Biochemist: The target is a lipocalin/cytosolic fatty-acid binding domain-containing protein from Eutheria.

Target sequence: MPAGLQSAVLGVVILVQARMAVQPDLDSQKIVGFWREVGVASDHNLALHTPKRLEGLFLTLNGANLTVKVVYNNSGSCETEKIVGSEMDVSGKFIFPGRRELQVLDTDYEHYAILRVSLHWRGSDFEVLKYFSRSLQDENEPGFWKFRELTADTGLYLVARQGRCAQLLKEVSV

Starting minibinder: MKIDPNDYSEKSLDKLLDYLLEETEKDEDGNYVFEFDDDVEIKSDNLEEVKKKAKKEIKNYFAFSPDHLYTVLYEFAQ

Computed backbone of the complex, before any changes:
Amino acid sequence: MPAGLQSAVLGVVILVQARMAVQPDLDSQKIVGFWREVGVASDHNLALHTPKRLEGLFLTLNGANLTVKVVYNNSGSCETEKIVGSEMDVSGKFIFPGRRELQVLDTDYEHYAILRVSLHWRGSDFEVLKYFSRSLQDENEPGFWKFRELTADTGLYLVARQGRCAQLLKEVSV
Amino acid sequence: MKIDPNDYSEKSLDKLLDYLLEETEKDEDGNYVFEFDDDVEIKSDNLEEVKKKAKKEIKNYFAFSPDHLYTVLYEFAQ
């Protein structure tokens, strides 16, 4: 009897498990800097008229401490906030006070990043996937097809591109 | 119909907090207490201070996803 009959079955199982892996060896130092929010997808029905919109992030990493400067467009006014979290044992996964999690699902470091934001508040779980770009312009978004595949079974929002507050964040933080 | 989304959200958040605090009484230490989350409490002997602090903490909690805060407020208002 050929000794190789079991290998084909085991090979299939290993390939399926490997395909479920998210980016395993993120270099967290390479995600620092400016990011503009381009796309949002959620497993909740999001309201159309939000009072303020997240437009961008500026990330800095000092040891395990991730500092996130967030910029909002609040009805035409730019507001910023600084939030500090810590990198967990899994590279690219960060925990913030109140069981808030931010995880980098995929990035090429130089053009795009796909992030998962997870919140747990008063017994409810909230998850949102976000597509971020290094660019202020809506052109050549190389990871957008991956974002669309990850969000195929959820609602997908394309955030309107009037990134005045994101532009200010990039200029002030350089 | 000219609705300022920021004003609507502030009024809705005020209503939510009034509802959550409506039966709150002082504890044995003389404080009103709001349970923000498991093991996280906001206390003061002044109920308006509890409400003000709770509003600030709710907004800060949803800093990464303000869309979800608005969804919570919208569902409450239904």
């Amino acid at each position: 009897m050929p000794a190789g009959l079991q290998s084909a079955v085991l090979g299939v199982v290993i390939l399926v498990q490997a395909r479920m892996a998210v980016q395993p060896d993120l270099d967290s130092q390479k995600i620092v800097g400016f990011w503009r929010e381009v796309g949002v997808a959620s497993d909740h029905n999001l309201a159309l008229h939000t009072p303020k919109r997240l437009e961008g992030l500026f990330l800095t990493l000092n040891g395990a401490n991730l500092t996130v400067k967030v910029v909002y467009n609040n009805s035409g006014s730019c507001e910023t906030e600084k939030i500090v979290g810590s990198e967990m044992d899994v590279s690219g996964k960060f925990i913030f006070p109140g069981r808030r999690e931010l995880q980098v699902l995929d990035t090429d470091y130089e053009h795009y990043a796909i992030l998962r934001v997870s919140l747990h508040w008063r017994g409810s779980d909230f998850e949102v996937l976000k597509y971020f770009s290094r660019s202020l312009q809506d052109e050549n978004e190389p990871g957008f097809w991956k974002f669309r595949e990850l969000t195929a079974d959820t609602g997908l929002y394309l955030v309107a591109r009037q990134g005045r507050c994101a532009q200010l964040l990039k200029e002030v933080s350089v | 119909m000219k609705i300022d989304p920021n004003d609507y959200s502030e009024k809705s958040l005020d209503k939510l907090l009034d509802y959550l605090l409506e039966e709150t009484e002082k504890d044995e230490d003389g404080n009103y207490v709001f349970e923000f989350d498991d093991d996280v409490e906001i206390k003061s002997d002044n109920l308006e201070e509890v409400k003000k602090k709770a509003k600030k903490e709710i907004k800060n909690y949803f800093a990464f996803s303000p869309d979800h805060l608005y969804t919570v407020l919208y569902e409450f208002a239904q």

Structural biologist: All structures and outcomes here are a model's predictions, plausible but untested by experiment.

Biochemist: In the binder's loops, Thr24 makes no lasting contact and Ser65 grazes target Leu119, Val128 and Lys130. What does Thr24Ile + Ser65Ile do?

Structural biologist: It is predicted to be beneficial and becomes the incumbent. Ile65 packs against target Val117, Leu119 and Val128, while Ile24 stays unengaged. Covering that hydrophobic patch probably helps, though neither mutation is tested alone.

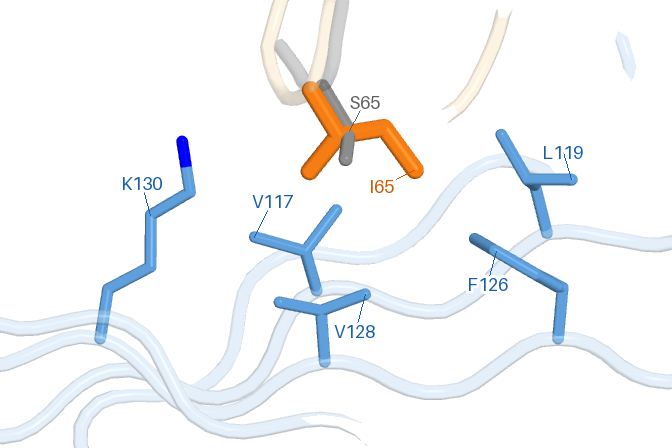
Ser65Ile by target Val117, Leu119 and Val128, with the old side chain gray, the new orange and target residues blue. These views use one predicted model apiece and draw its polar contacts as dashes; the description keeps to bonds found in a majority of the models.

Biochemist: And Leu20Ile + Pro66Val? Leu20, in helix 1, touches target Trp121; Pro66, in helix 3, meets target Leu54 and Tyr72.

Structural biologist: This design is far inferior by the score. Val66 keeps proline's partners, but Ile20 leaves the tryptophan. Proline's rigidity may also be missed.

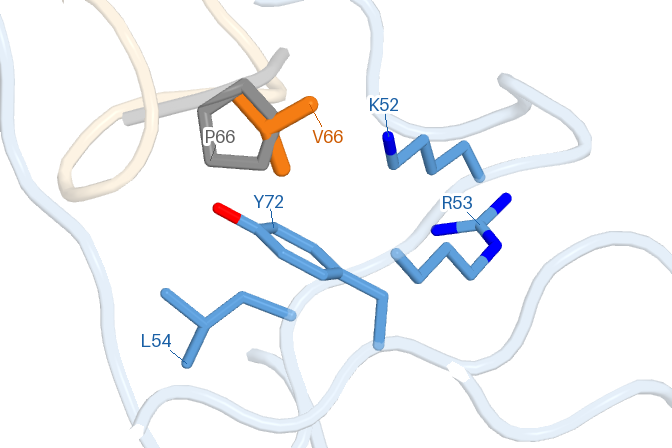
Pro66Val near target Lys52, Leu54 and Tyr72.

Biochemist: Loop residue Phe64 sits among target Val68, Val70, Ile83, Phe96, Leu102 and Val117, while Glu75, in helix 3, brushes target His44. What about Phe64Arg + Glu75Gln?

Structural biologist: It is predicted to be strongly deleterious. No reliable pose emerges, but a charge would presumably suit that greasy pocket poorly.

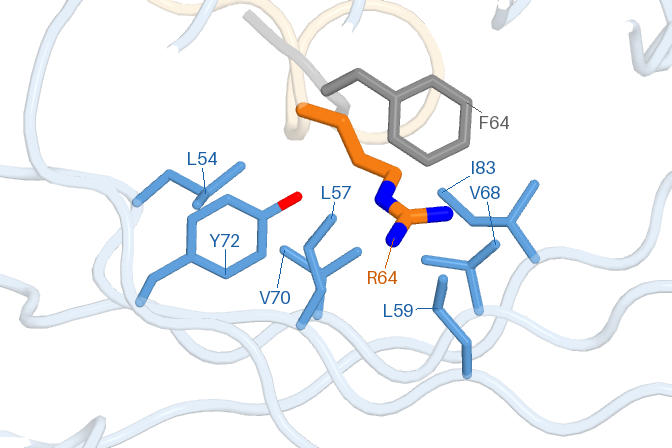
Phe64Arg overlaid on the earlier pose, among target Val68, Val70 and Ile83.

Biochemist: How does Leu20Glu + Asn60Ser fare? Leu20 touches target Trp121, and Asn60, in helix 2, hydrogen-bonds through its backbone to target Arg100.

Structural biologist: It is predicted to be neutral, so the incumbent stays. Both contacts survive, and Ser60 bonds to target Glu81. Glu20 gains a salt bridge to target Arg122 as binder Glu23 loses one, perhaps an even trade.

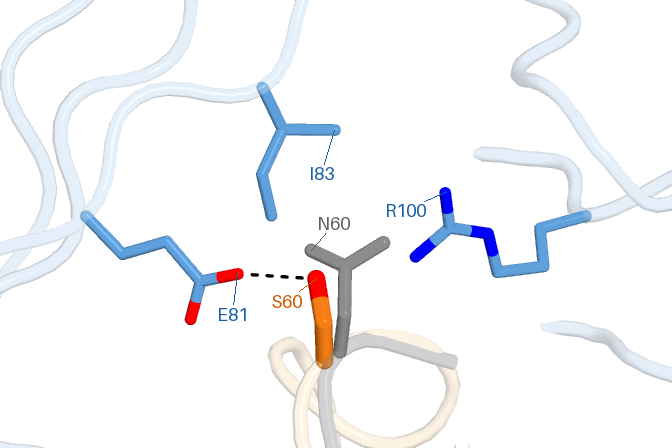
Asn60Ser beside target Glu81, Ile83 and Arg100.

Biochemist: In helix 3, His68 hydrogen-bonds to target Ser42 and contacts target Leu46, Phe126 and Val128; Glu75 skims target His44. What of His68Phe + Glu75Lys?

Structural biologist: A weaker binder is expected. Phe68 rests on target His44, Leu46 and Phe126, and Lys75 makes only glancing contact. Phenylalanine cannot keep the serine hydrogen bond, a plausible cost.

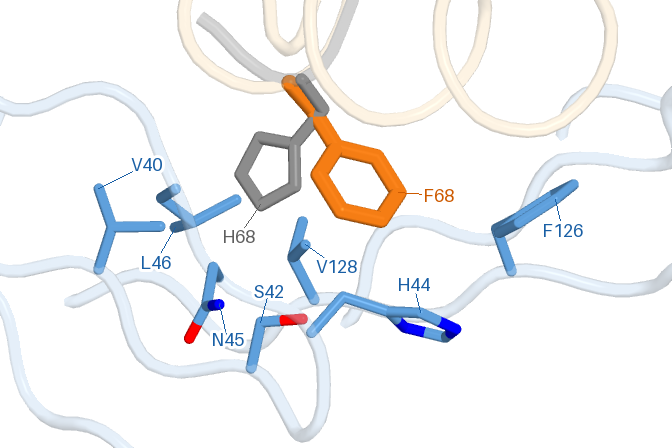
His68Phe with target Ser42, His44, Leu46 and Phe126.

Biochemist: Phe64His + Val72Ile changes the pocket residue and a helix 3 valine touching target Trp121. What happens?

Structural biologist: By the score, it is far inferior. Ile72 adds target Phe126, but His64 retains only target Ile83. The polar ring probably cannot satisfy the hydrophobic pocket.

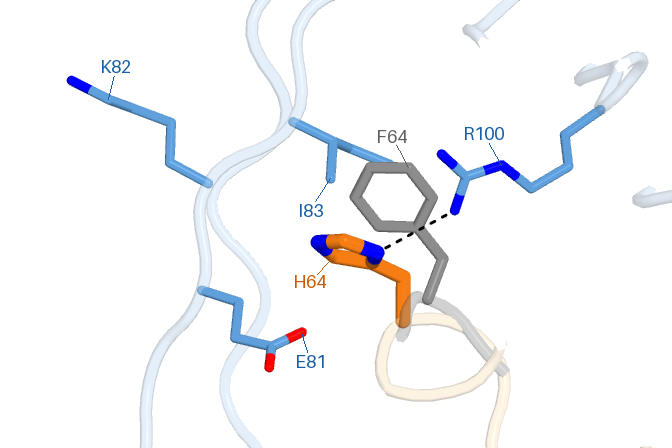
Phe64His near target Glu81 and Ile83, with the old binder overlaid on the new pose.

Biochemist: And Asp38Glu + Tyr61Phe? Loop residue Asp38 has no stable partner. Tyr61, in helix 2, lies against target Gly98, Arg100, Leu119 and Trp121, hydrogen-bonding to the target backbone at Gly98 and His120.

Structural biologist: This is expected to be a stronger binder, and both mutations carry forward. Phe61 keeps the packing, so the hydroxyl seems dispensable. Glu38 and its binder neighbor Asp37 form salt bridges with target Arg99, which may contribute.

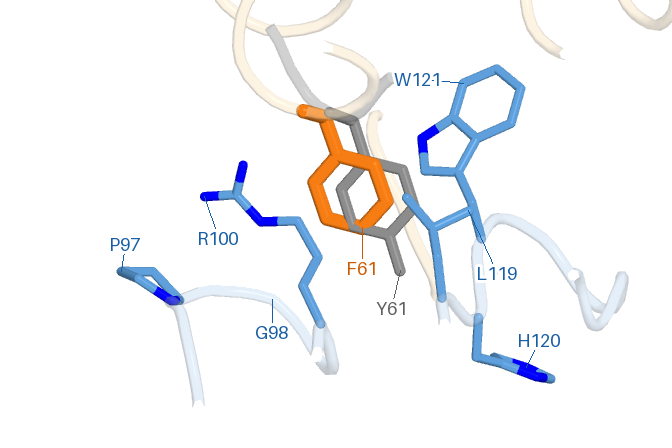
Tyr61Phe among target Gly98, Arg100, Leu119 and Trp121.

Biochemist: Glu38 now pairs with target Arg99, and Phe64 fills the pocket. What does Glu38Asp + Phe64Arg give?

Structural biologist: The pair is predicted to be deleterious. Asp38 keeps the salt bridge, but the binder shifts, and Arg64 trades its pocket packing for hydrogen bonds to target Tyr72 and Lys82. The pocket appears to exclude charge.

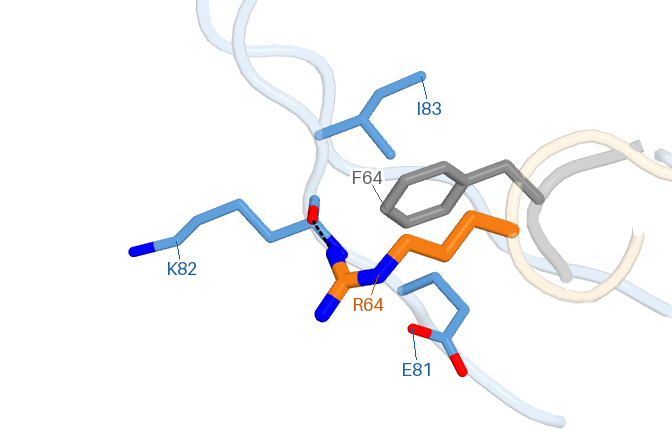
Phe64Arg near target Lys82 and Ile83, with the old binder overlaid on the new pose.

Biochemist: What about Leu20Ile + Phe62His? Both old residues touch target Trp121, and Phe62, in helix 2, also meets target Leu119 and Phe126.

Structural biologist: A much weaker binder is expected, with no dependable pose. Histidine may be too polar for that patch, although Leu20Ile appears in another poor design and could share the blame.

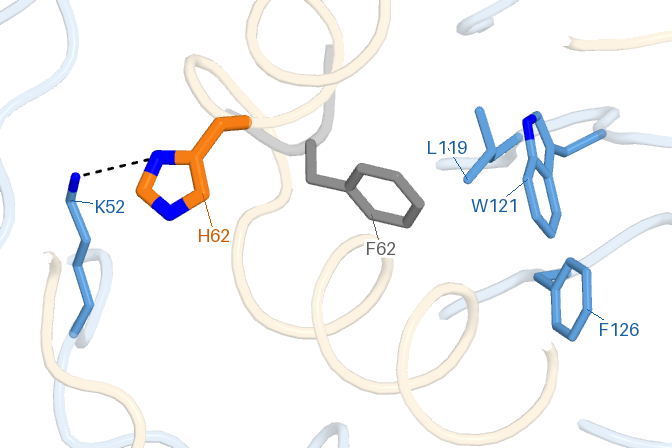
Phe62His with target Leu119, Trp121 and Phe126.

Biochemist: Pro66 rests on target Leu54 and Tyr72, and Val72 now on target Phe126. How about Pro66Arg + Val72His?

Structural biologist: It is predicted to be highly deleterious. The binder cannot be placed with confidence, so contacts offer no explanation; larger polar side chains may simply not fit.

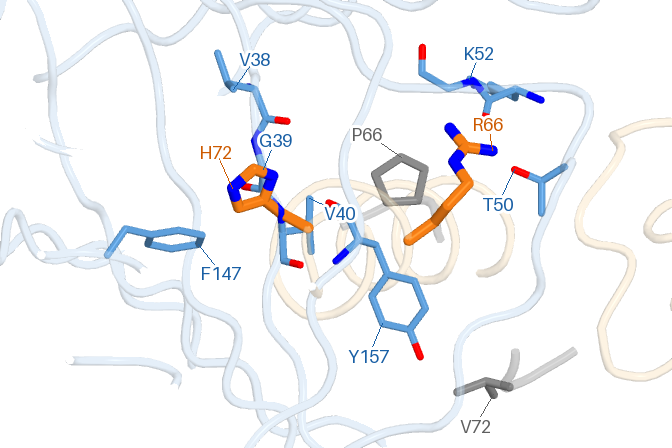
Pro66Arg + Val72His overlaid on the earlier pose, near target Val40, Thr50 and Lys52.

Biochemist: Asp37, in strand 2, pairs with target Arg99 and bonds to target Arg122's backbone. Like Ile58 in helix 2, it touches target Trp121. What follows from Asp37Ala + Ile58Phe?

Structural biologist: The design is inferior by the score. Phe58 keeps the tryptophan contact, whereas Ala37 gives up both polar interactions, the likelier cause.

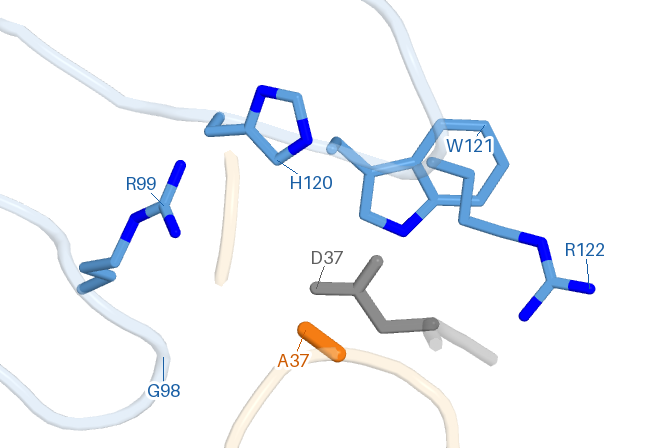
Asp37Ala beside target Arg99, Trp121 and Arg122.

Biochemist: And Glu35Tyr + Asn60Asp? Glu35, in strand 2, and Asn60 make backbone hydrogen bonds to target Arg122 and Arg100, respectively. Asn60 also bonds to target Glu81.

Structural biologist: The prediction is neutral, leaving the incumbent in place. Asp60 puts a like charge near that glutamate, but both backbone bonds persist and may matter more than the side chains.

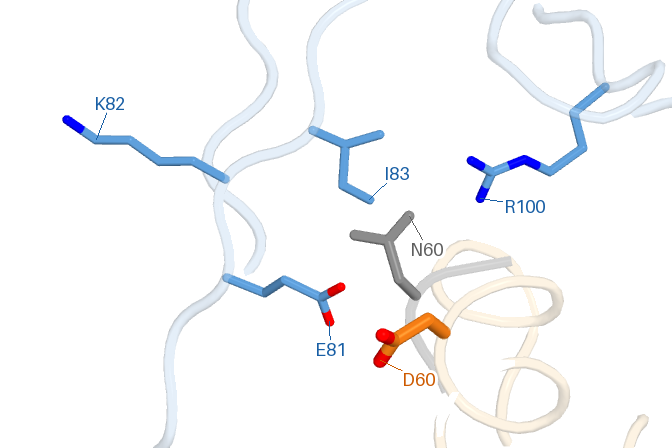
Asn60Asp near target Glu81 and Arg100.

Biochemist: Phe64 occupies the pocket, and Thr71, in helix 3, hydrogen-bonds to target Ala47's backbone. What does Phe64Met + Thr71Val do?

Structural biologist: It is superior by the score and becomes the incumbent. Met64 nestles against target Leu57, Ile83, Leu102 and Val117, and Val71 against target His44, Leu46 and Ala47. Flexible, nonpolar methionine plausibly suits the pocket, but either mutation could supply the gain.

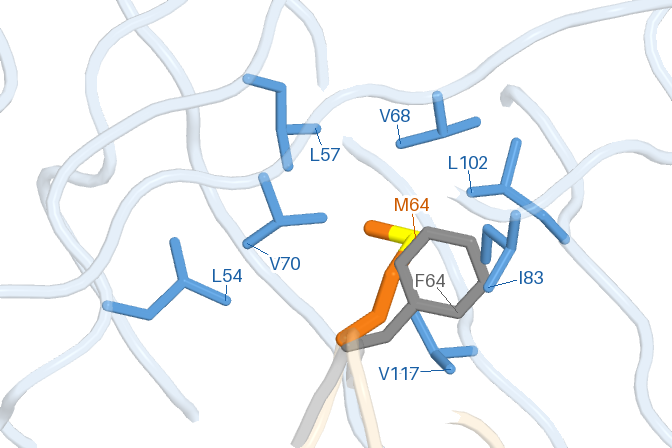
Phe64Met among target Leu57, Ile83, Leu102 and Val117.

Biochemist: What of Phe36His + Ile65Thr? Phe36, in strand 2, holds target Trp121 by packing and a backbone hydrogen bond; Ile65 covers target Val117, Leu119, Phe126 and Val128.

Structural biologist: It is expected to be a weaker binder. His36 loses the backbone bond, its neighbors lose theirs to target Arg122, and Thr65 no longer reaches target Phe126. Both sites seem to prefer nonpolar side chains.

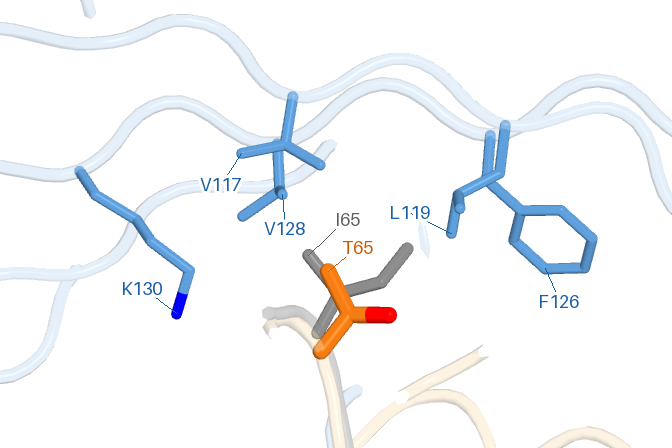
Ile65Thr by target Val117, Leu119, Phe126 and Val128.

Biochemist: Phe34, in strand 2, leans on target Arg122, and Phe61 on target Gly98, Arg100, Leu119 and Trp121. How does Phe34Tyr + Phe61Ile compare?

Structural biologist: It is predicted to be deleterious. Tyr34 leaves the arginine, Ile61 misses the glycine, and strand 2 loses backbone bonds to target Trp121 and Arg122. The phenylalanines may help seat that strand.

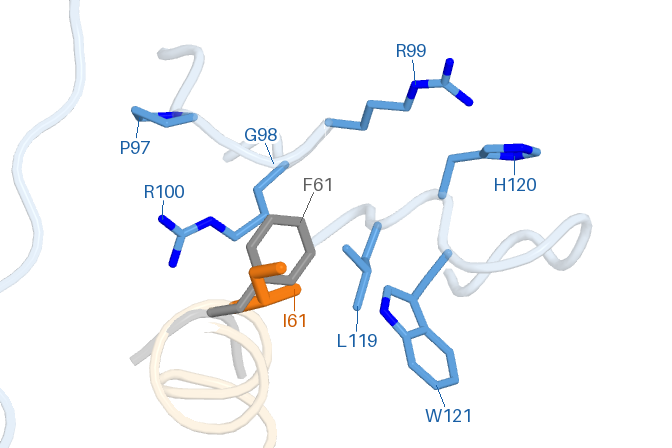
Phe61Ile among target Gly98, Arg100, Leu119 and Trp121.

Biochemist: Which design is best overall?

Structural biologist: Thr24Ile + Asp38Glu + Tyr61Phe + Phe64Met + Ser65Ile + Thr71Val, far superior to the start by the score and with a confidently predicted interface: MKIDPNDYSEKSLDKLLDYLLEEIEKDEDGNYVFEFDEDVEIKSDNLEEVKKKAKKEIKNFFAMIPDHLYVVLYEFAQ

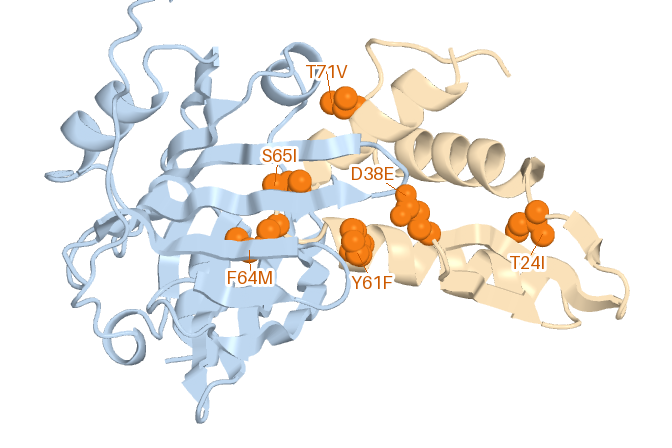
The final complex, with the target pale blue, the binder pale orange and mutated side chains as orange spheres.

Biochemist: What does this target want from a binder?

Structural biologist: The predictions favor a hydrophobic center: methionine or phenylalanine at binder position 64 for the pocket, Ile65 on the adjoining strands, and Phe61 and Phe62 against target Leu119 and Trp121. In helix 3 they favor compact Pro66, Val71 and Val72, with His68 bonding to target Ser42. Binder Phe34, Phe36 and Asp37 hold strand 2 against target Trp121 and Arg122, while positions 35 and 60, which bond through the backbone, tolerate change.

They disfavor polar or charged side chains at binder positions 62, 64 and 65, replacing Pro66, and losing the polar contacts of Asp37 or His68. Because the mutations come in pairs, each single-residue preference remains an inference.